# Single-residue edits to a minibinder against a bacterial Ig-like domain-containing protein

The target was a bacterial Ig-like domain-containing protein from Actinomycetes.

Target sequence: MSLAPSAAAADPSSTTVQATPSSATAGQLVTLEATVTCSSDPSGGLGVSFFDGSDLLATAPVSADGHSSLTTGFTATGTHTITAAYNGDDGCGASNDTTTVTVSQTPAPPADNPGCLLCGLIDVHYGNVHNEVNVNSNNGTRHHK

Starting binder sequence: SYIDKFSSALLNVAYKIYEEDGLEAAEDLVKKIADNFGYSEEEAEEFYLAFLEYAEAQEAAKS

Co-folded model of the target and the binder:
């Protein structure tokens, strides 16, 4: 039994992937959105598999208009290389695209804040201290909210 | 050839991991992919062989 479409008979496809936002703090949700362009309907097969390096995040279906998405957070800081792998269907061949998400650590209180580090407002209002912790760690995924 | 039975997009991802992190990492990814799609034992073996064939072809295309 064949599990994949016949690439030799299928129309070529093109995939693009975008991350929104493309720069995030650890644990901030990022939407990965893949767009598959094909002259045939791209929605019949396995869909788009989203990878972070070697980590398979999820496989999401492709709509008839070529859209597939995944919303996820990242805990490891640095540059994440995201691959959207469109798996093809009977009418559309497979294709890939990559993008990056840059993840920074959650801001720490300024070292020279002479007031009460724990008494202030959450940093979102004036761009300094952020006391709320959203932890999504590769060593263990947890939400404490 | 087993390459034509499987998603070339998935084979390409496994090959990139092979290039970056070596064969053991790529084999682990091949197994994760097989589990994700619910391949039978036979299909998982065929997918692994497709990866090896794909990787050999990619290596031969380098100049």

All structures and binding effects were computed rather than measured, and may be mistaken.

## Step 1: K32L

Binder Lys32, in helix 2, only grazed target Ser54. For K32L, the predicted binding verdict was strongly unfavorable, and the starting design was retained. The variant could not be placed reliably on the target. So marginal a contact did not explain the size of the loss.

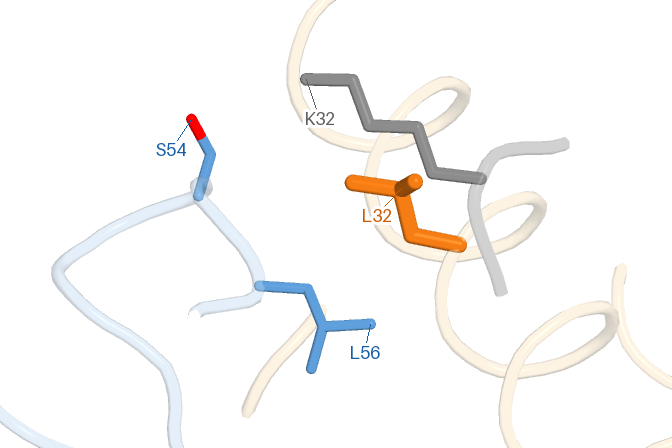
K32L near target Ser54 and Leu56, with the old side chain in gray, the new one in orange and target residues in blue. In every panel, a dashed line is a polar contact in that particular model; the description keeps to bonds found in a majority of the models.

## Step 2: N36K

Binder Asn36, in helix 2, lay against target Leu56 and hydrogen-bonded to target Thr59. Due to N36K, the modelled interaction was severely undermined, and the edit was dropped. No dependable binding mode emerged. A long, charged lysine probably could not reproduce the fit of the compact, neutral amide.

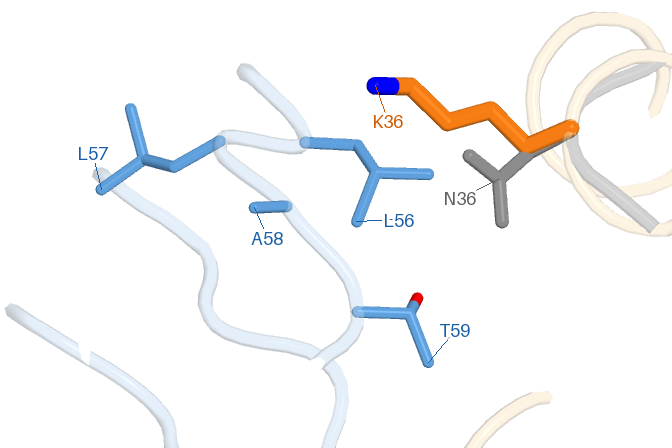
N36K laid onto the earlier design's pose, with target Leu56, Leu57, Ala58 and Thr59.

## Step 3: D4Y

Here D4Y was examined, at a binder loop position where aspartate made no persistent target contact. Predicted binding was enhanced, and the variant became the best design so far. Tyr4 made no lasting contact either, so the interface offered no explanation for the gain.

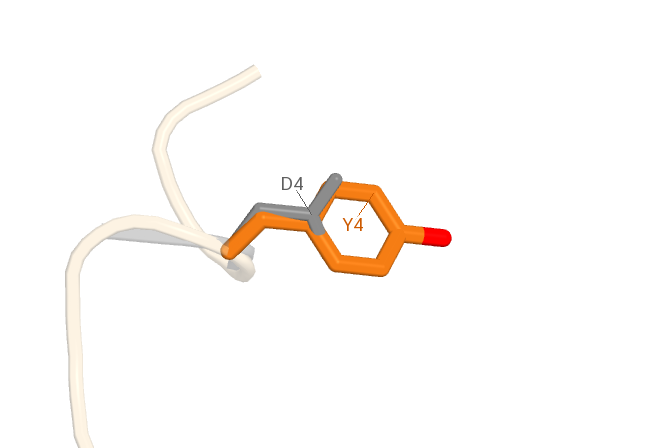
D4Y with the old binder laid onto the new pose and no target residue near enough to draw.

## Step 4: I17V

Binder Ile17, in helix 1, rested on Ser54 in a target loop. For I17V, the computed verdict was unfavorable relative to the best design so far, and isoleucine stayed. Val17 still met Ser54, but with one carbon fewer it may have filled the space less well.

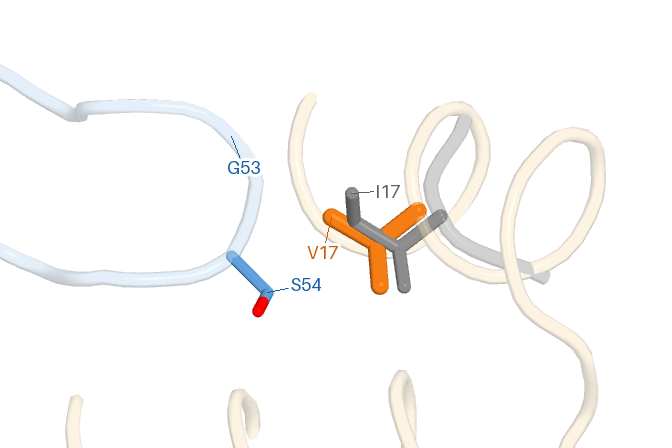
I17V beside target Gly53 and Ser54.

## Step 5: S7D

Ser7, in a binder loop, sat against target Asn87 and hydrogen-bonded to it. With S7D, the predicted interaction was greatly weakened, and the edit was discarded. The binder's placement became uncertain. The larger, charged aspartate lacks serine's hydroxyl donor and plausibly disrupted this close polar pairing.

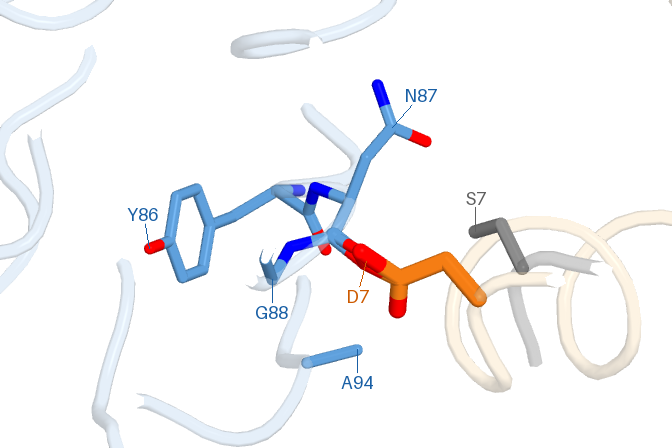
S7D with target Tyr86, Asn87, Gly88 and Ala94.

## Step 6: N36D

This step examined N36D; in the best design so far, binder Asn36 leaned on target Leu56. Expected binding was sharply diminished, so asparagine remained. No reliable complex was obtained. Because aspartate nearly matches asparagine in shape, the likely cause was a charge beside hydrophobic Leu56 or the loss of the amide donor.

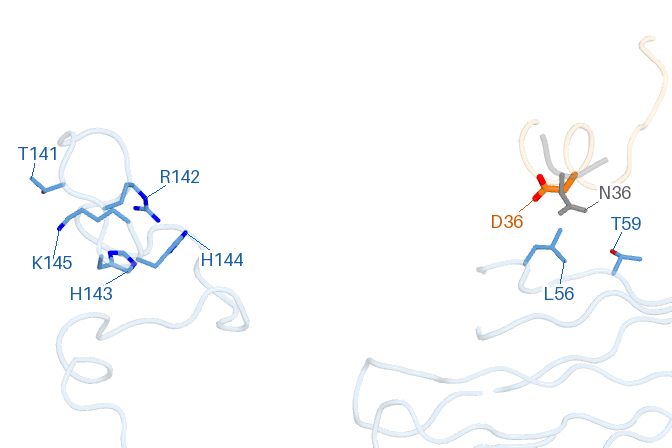
N36D with target Leu56, Thr59 and Thr141 through Lys145.

## Step 7: K32L

K32L was repeated on the design carrying D4Y, where binder Lys32 brushed target Ser54 and Asp55. The predicted verdict was again strongly unfavorable, and lysine was kept. The variant lacked a well-defined position on the target. Lost attraction to Asp55 may have contributed, although the faint contacts gave this little support.

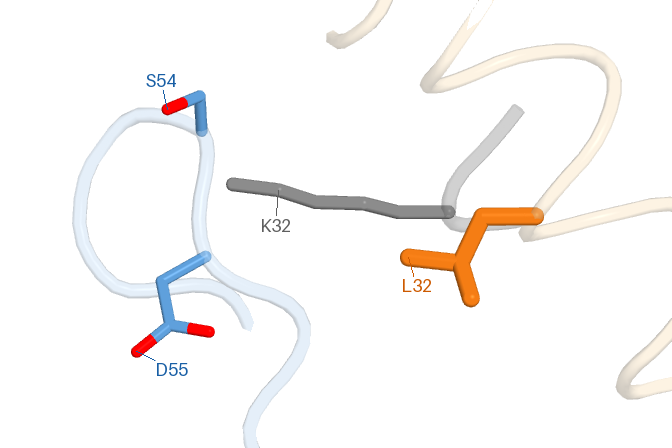
K32L beside target Ser54 and Asp55.

## Step 8: F37I

Binder Phe37, in helix 2, packed against target Leu46 and Thr59. Owing to F37I, the computed interaction was heavily undermined, and the edit was rejected. No trustworthy bound arrangement was found. Isoleucine is hydrophobic too, but its shorter, branched side chain probably could not span both target residues as the ring did.

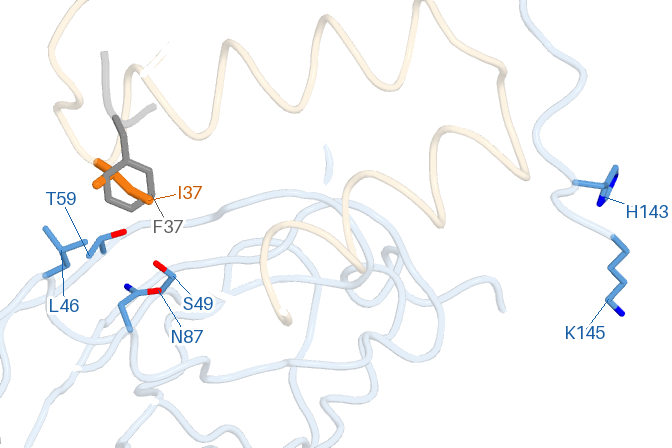
F37I with target Leu46, Ser49, Thr59, Asn87, His143 and Lys145.

## Step 9: F37E

Next, F37E replaced the same binder ring over target Leu46 and Thr59 with an acid. Predicted binding fell steeply, and Phe37 stayed. The binding mode was again unresolved. Together, the two substitutions suggested that this patch suited a broad, nonpolar surface.

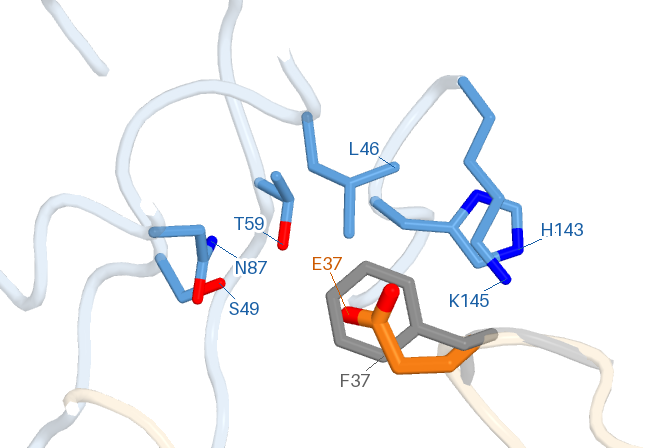
F37E laid onto the earlier design's pose, with target Leu46, Ser49, Thr59, Asn87, His143 and Lys145.

## Step 10: I33T

Binder Ile33, in helix 2, contacted target Phe51, a strand residue also covered by binder Leu10, Val13 and Leu29. For I33T, the modelled verdict was highly unfavorable, and isoleucine was retained. The variant found no convincing placement. A smaller, polar threonine likely weakened the hydrophobic cluster around the target's ring.

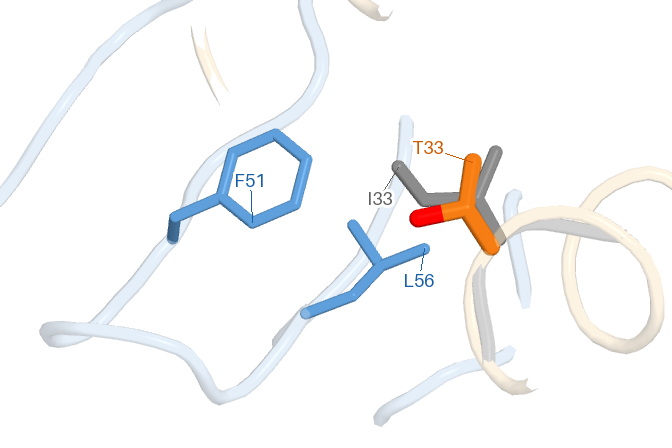
I33T laid onto the earlier design's pose, with target Phe51 and Leu56.

## Step 11: K16M

Binder Lys16, in helix 1, had no consistent target partner. Due to K16M, the predicted interaction was reinforced, and the edit joined D4Y in the best design so far. Met16 lightly touched target Thr83 and Thr98. A flexible, uncharged chain may have settled more readily against these strand threonines, although the contacts were slight.

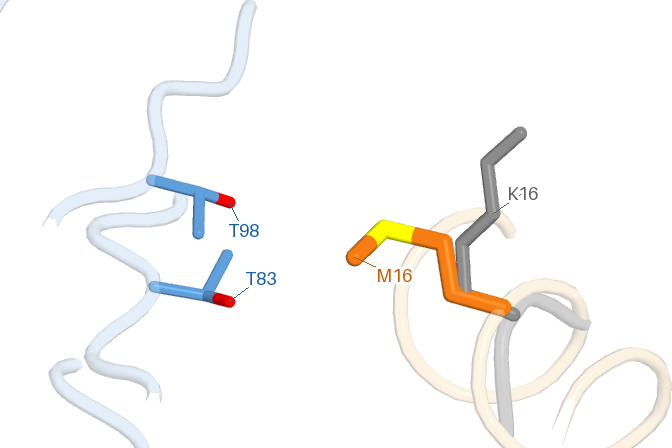
K16M near target Thr83 and Thr98.

## Step 12: I17V

I17V was re-examined with Met16 present, again shortening the binder residue that lay on target Ser54. Computed binding was diminished, and the edit was not kept. Val17 maintained that contact, and binder Met16 sat more firmly on target Thr83. This apparently did not compensate for the smaller side chain.

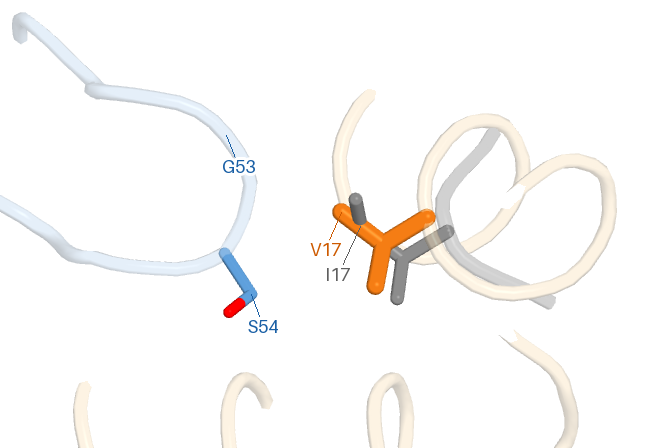
I17V with target Gly53 and Ser54.

## Step 13: N36I

N36I put a hydrophobic side chain where binder Asn36 met target Leu56. The predicted verdict was strongly unfavorable, leaving the best design so far unchanged. The complex could not be modelled with confidence. Hydrophobicity alone seemed insufficient here, perhaps because isoleucine branches near the backbone and has no polar group to offer target Thr59.

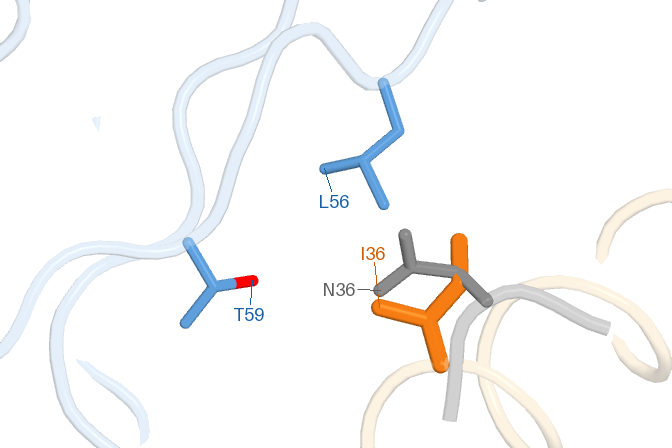
N36I beside target Leu56 and Thr59.

## Step 14: M16L

Binder Met16 skimmed target Thr83 and Thr98. With M16L, the modelled interaction was undermined, and methionine stayed. Leu16 made the same light contacts, so these did not account for the difference. Methionine's unbranched chain may simply have adapted better to the surface.

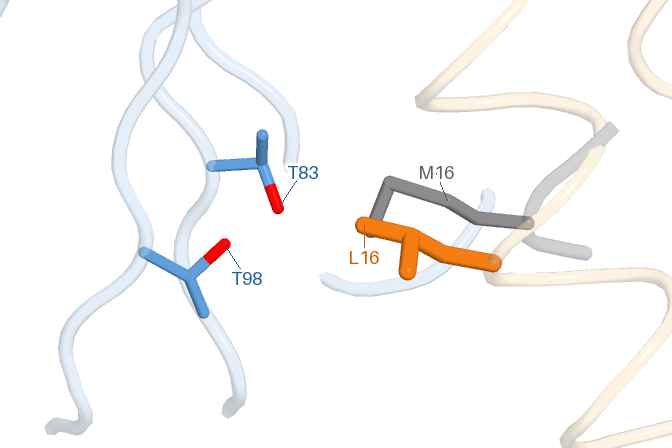
M16L near target Thr83 and Thr98.

## Step 15: N36H

Here N36H was examined, exchanging the binder amide on target Leu56 for an imidazole ring. Predicted binding was greatly enhanced, and the edit was carried forward with D4Y+K16M. His36 packed against target Leu56 and Ala58 and hydrogen-bonded to Thr59, while binder Ile33 gained contact with target Leu56. Histidine probably suited the site by combining a compact, flat packing face with a nitrogen placed to reach the threonine.

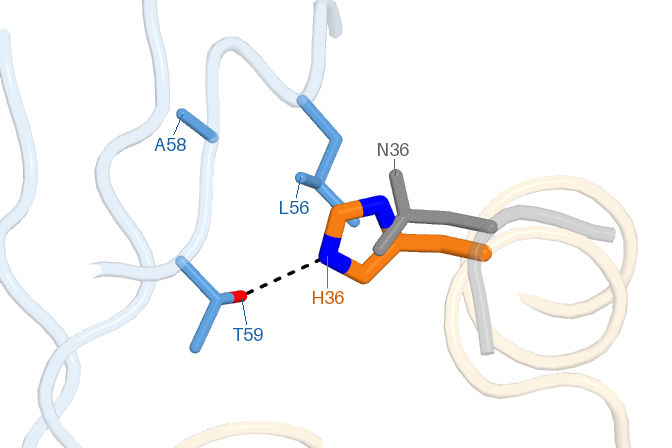
N36H with target Leu56, Ala58 and Thr59.

## Step 16: H36W

H36W enlarged the binder ring that engaged target Leu56, Ala58 and Thr59. The computed verdict was strongly unfavorable, and histidine was retained. Trp36 covered target Leu56, Leu57 and Ala58 but made no hydrogen bond to Thr59. Binder Ile33 also lost target Leu56, and binder Phe37 lost target Thr59, suggesting that the bulky indole held helix 2 away from the strand.

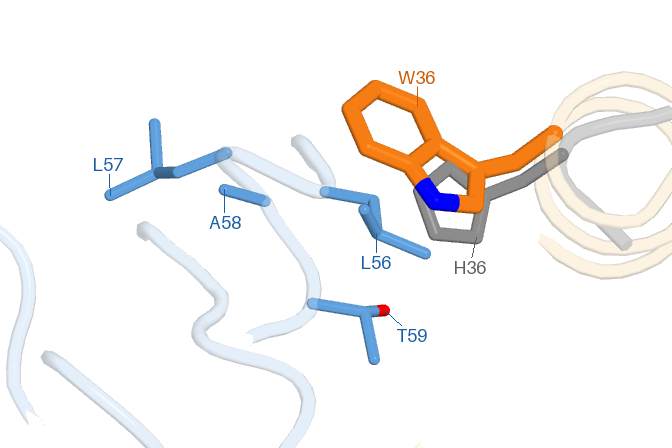
H36W with target Leu56, Leu57, Ala58 and Thr59.

## Step 17: A9G

Binder Ala9, in helix 1, nestled against target Ala85 and formed a backbone hydrogen bond with target Asn96. Due to A9G, the predicted interaction was severely undermined, and alanine was kept. Gly9 only grazed target Ala85, Tyr86, Ala94 and Asn96, without the hydrogen bond. Removing the methyl group likely loosened a close fit and may have destabilized the helix.

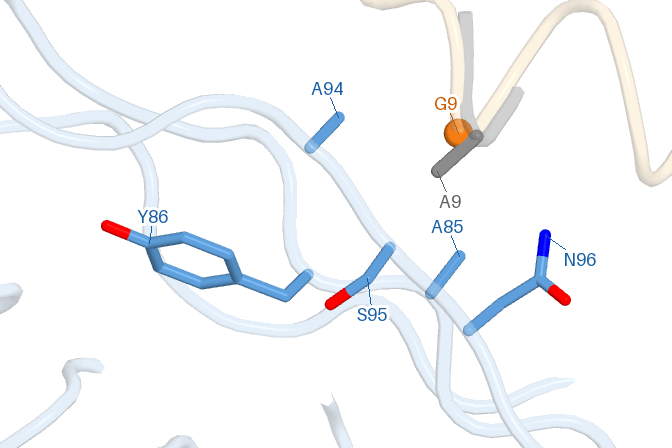
A9G with target Ala85, Tyr86, Ala94, Ser95 and Asn96.

## Final design and target preferences

The best design overall carried D4Y+K16M+N36H. Its predicted binding was far better than that of the starting design, and its interface was modelled with confidence.

Final binder sequence: SYIYKFSSALLNVAYMIYEEDGLEAAEDLVKKIADHFGYSEEEAEEFYLAFLEYAEAQEAAKS

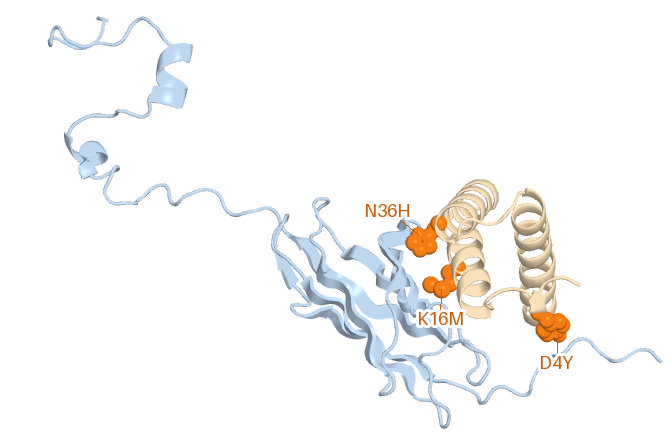
The final complex, with the target in pale blue, the binder in pale orange and the side chains changed by D4Y+K16M+N36H as orange spheres.

The predictions favored a hydrophobic cluster around target Phe51, supplied by binder Leu10, Val13, Leu29 and Ile33, of which only Ile33 was edited. Nearby, they preferred phenylalanine at binder position 37 over target Leu46 and Thr59, isoleucine at 17 against target Ser54, and alanine at 9 against target Ala85. Small, neutral polar residues provided hydrogen bonds, from binder Ser7 to target Asn87 and from the untested binder Asn12 to target Asn96.

At binder position 36, the predictions favored a compact ring able both to pack and to hydrogen-bond, with histidine well ahead of asparagine. They also preferred Met16, Lys32 and Tyr4 in the binder, for reasons the contacts left largely unexplained. They argued against lysine, aspartate, isoleucine or tryptophan at 36, acids at 7 or 37, leucine at 16 or 32, and smaller side chains at 9, 17, 33 or 37.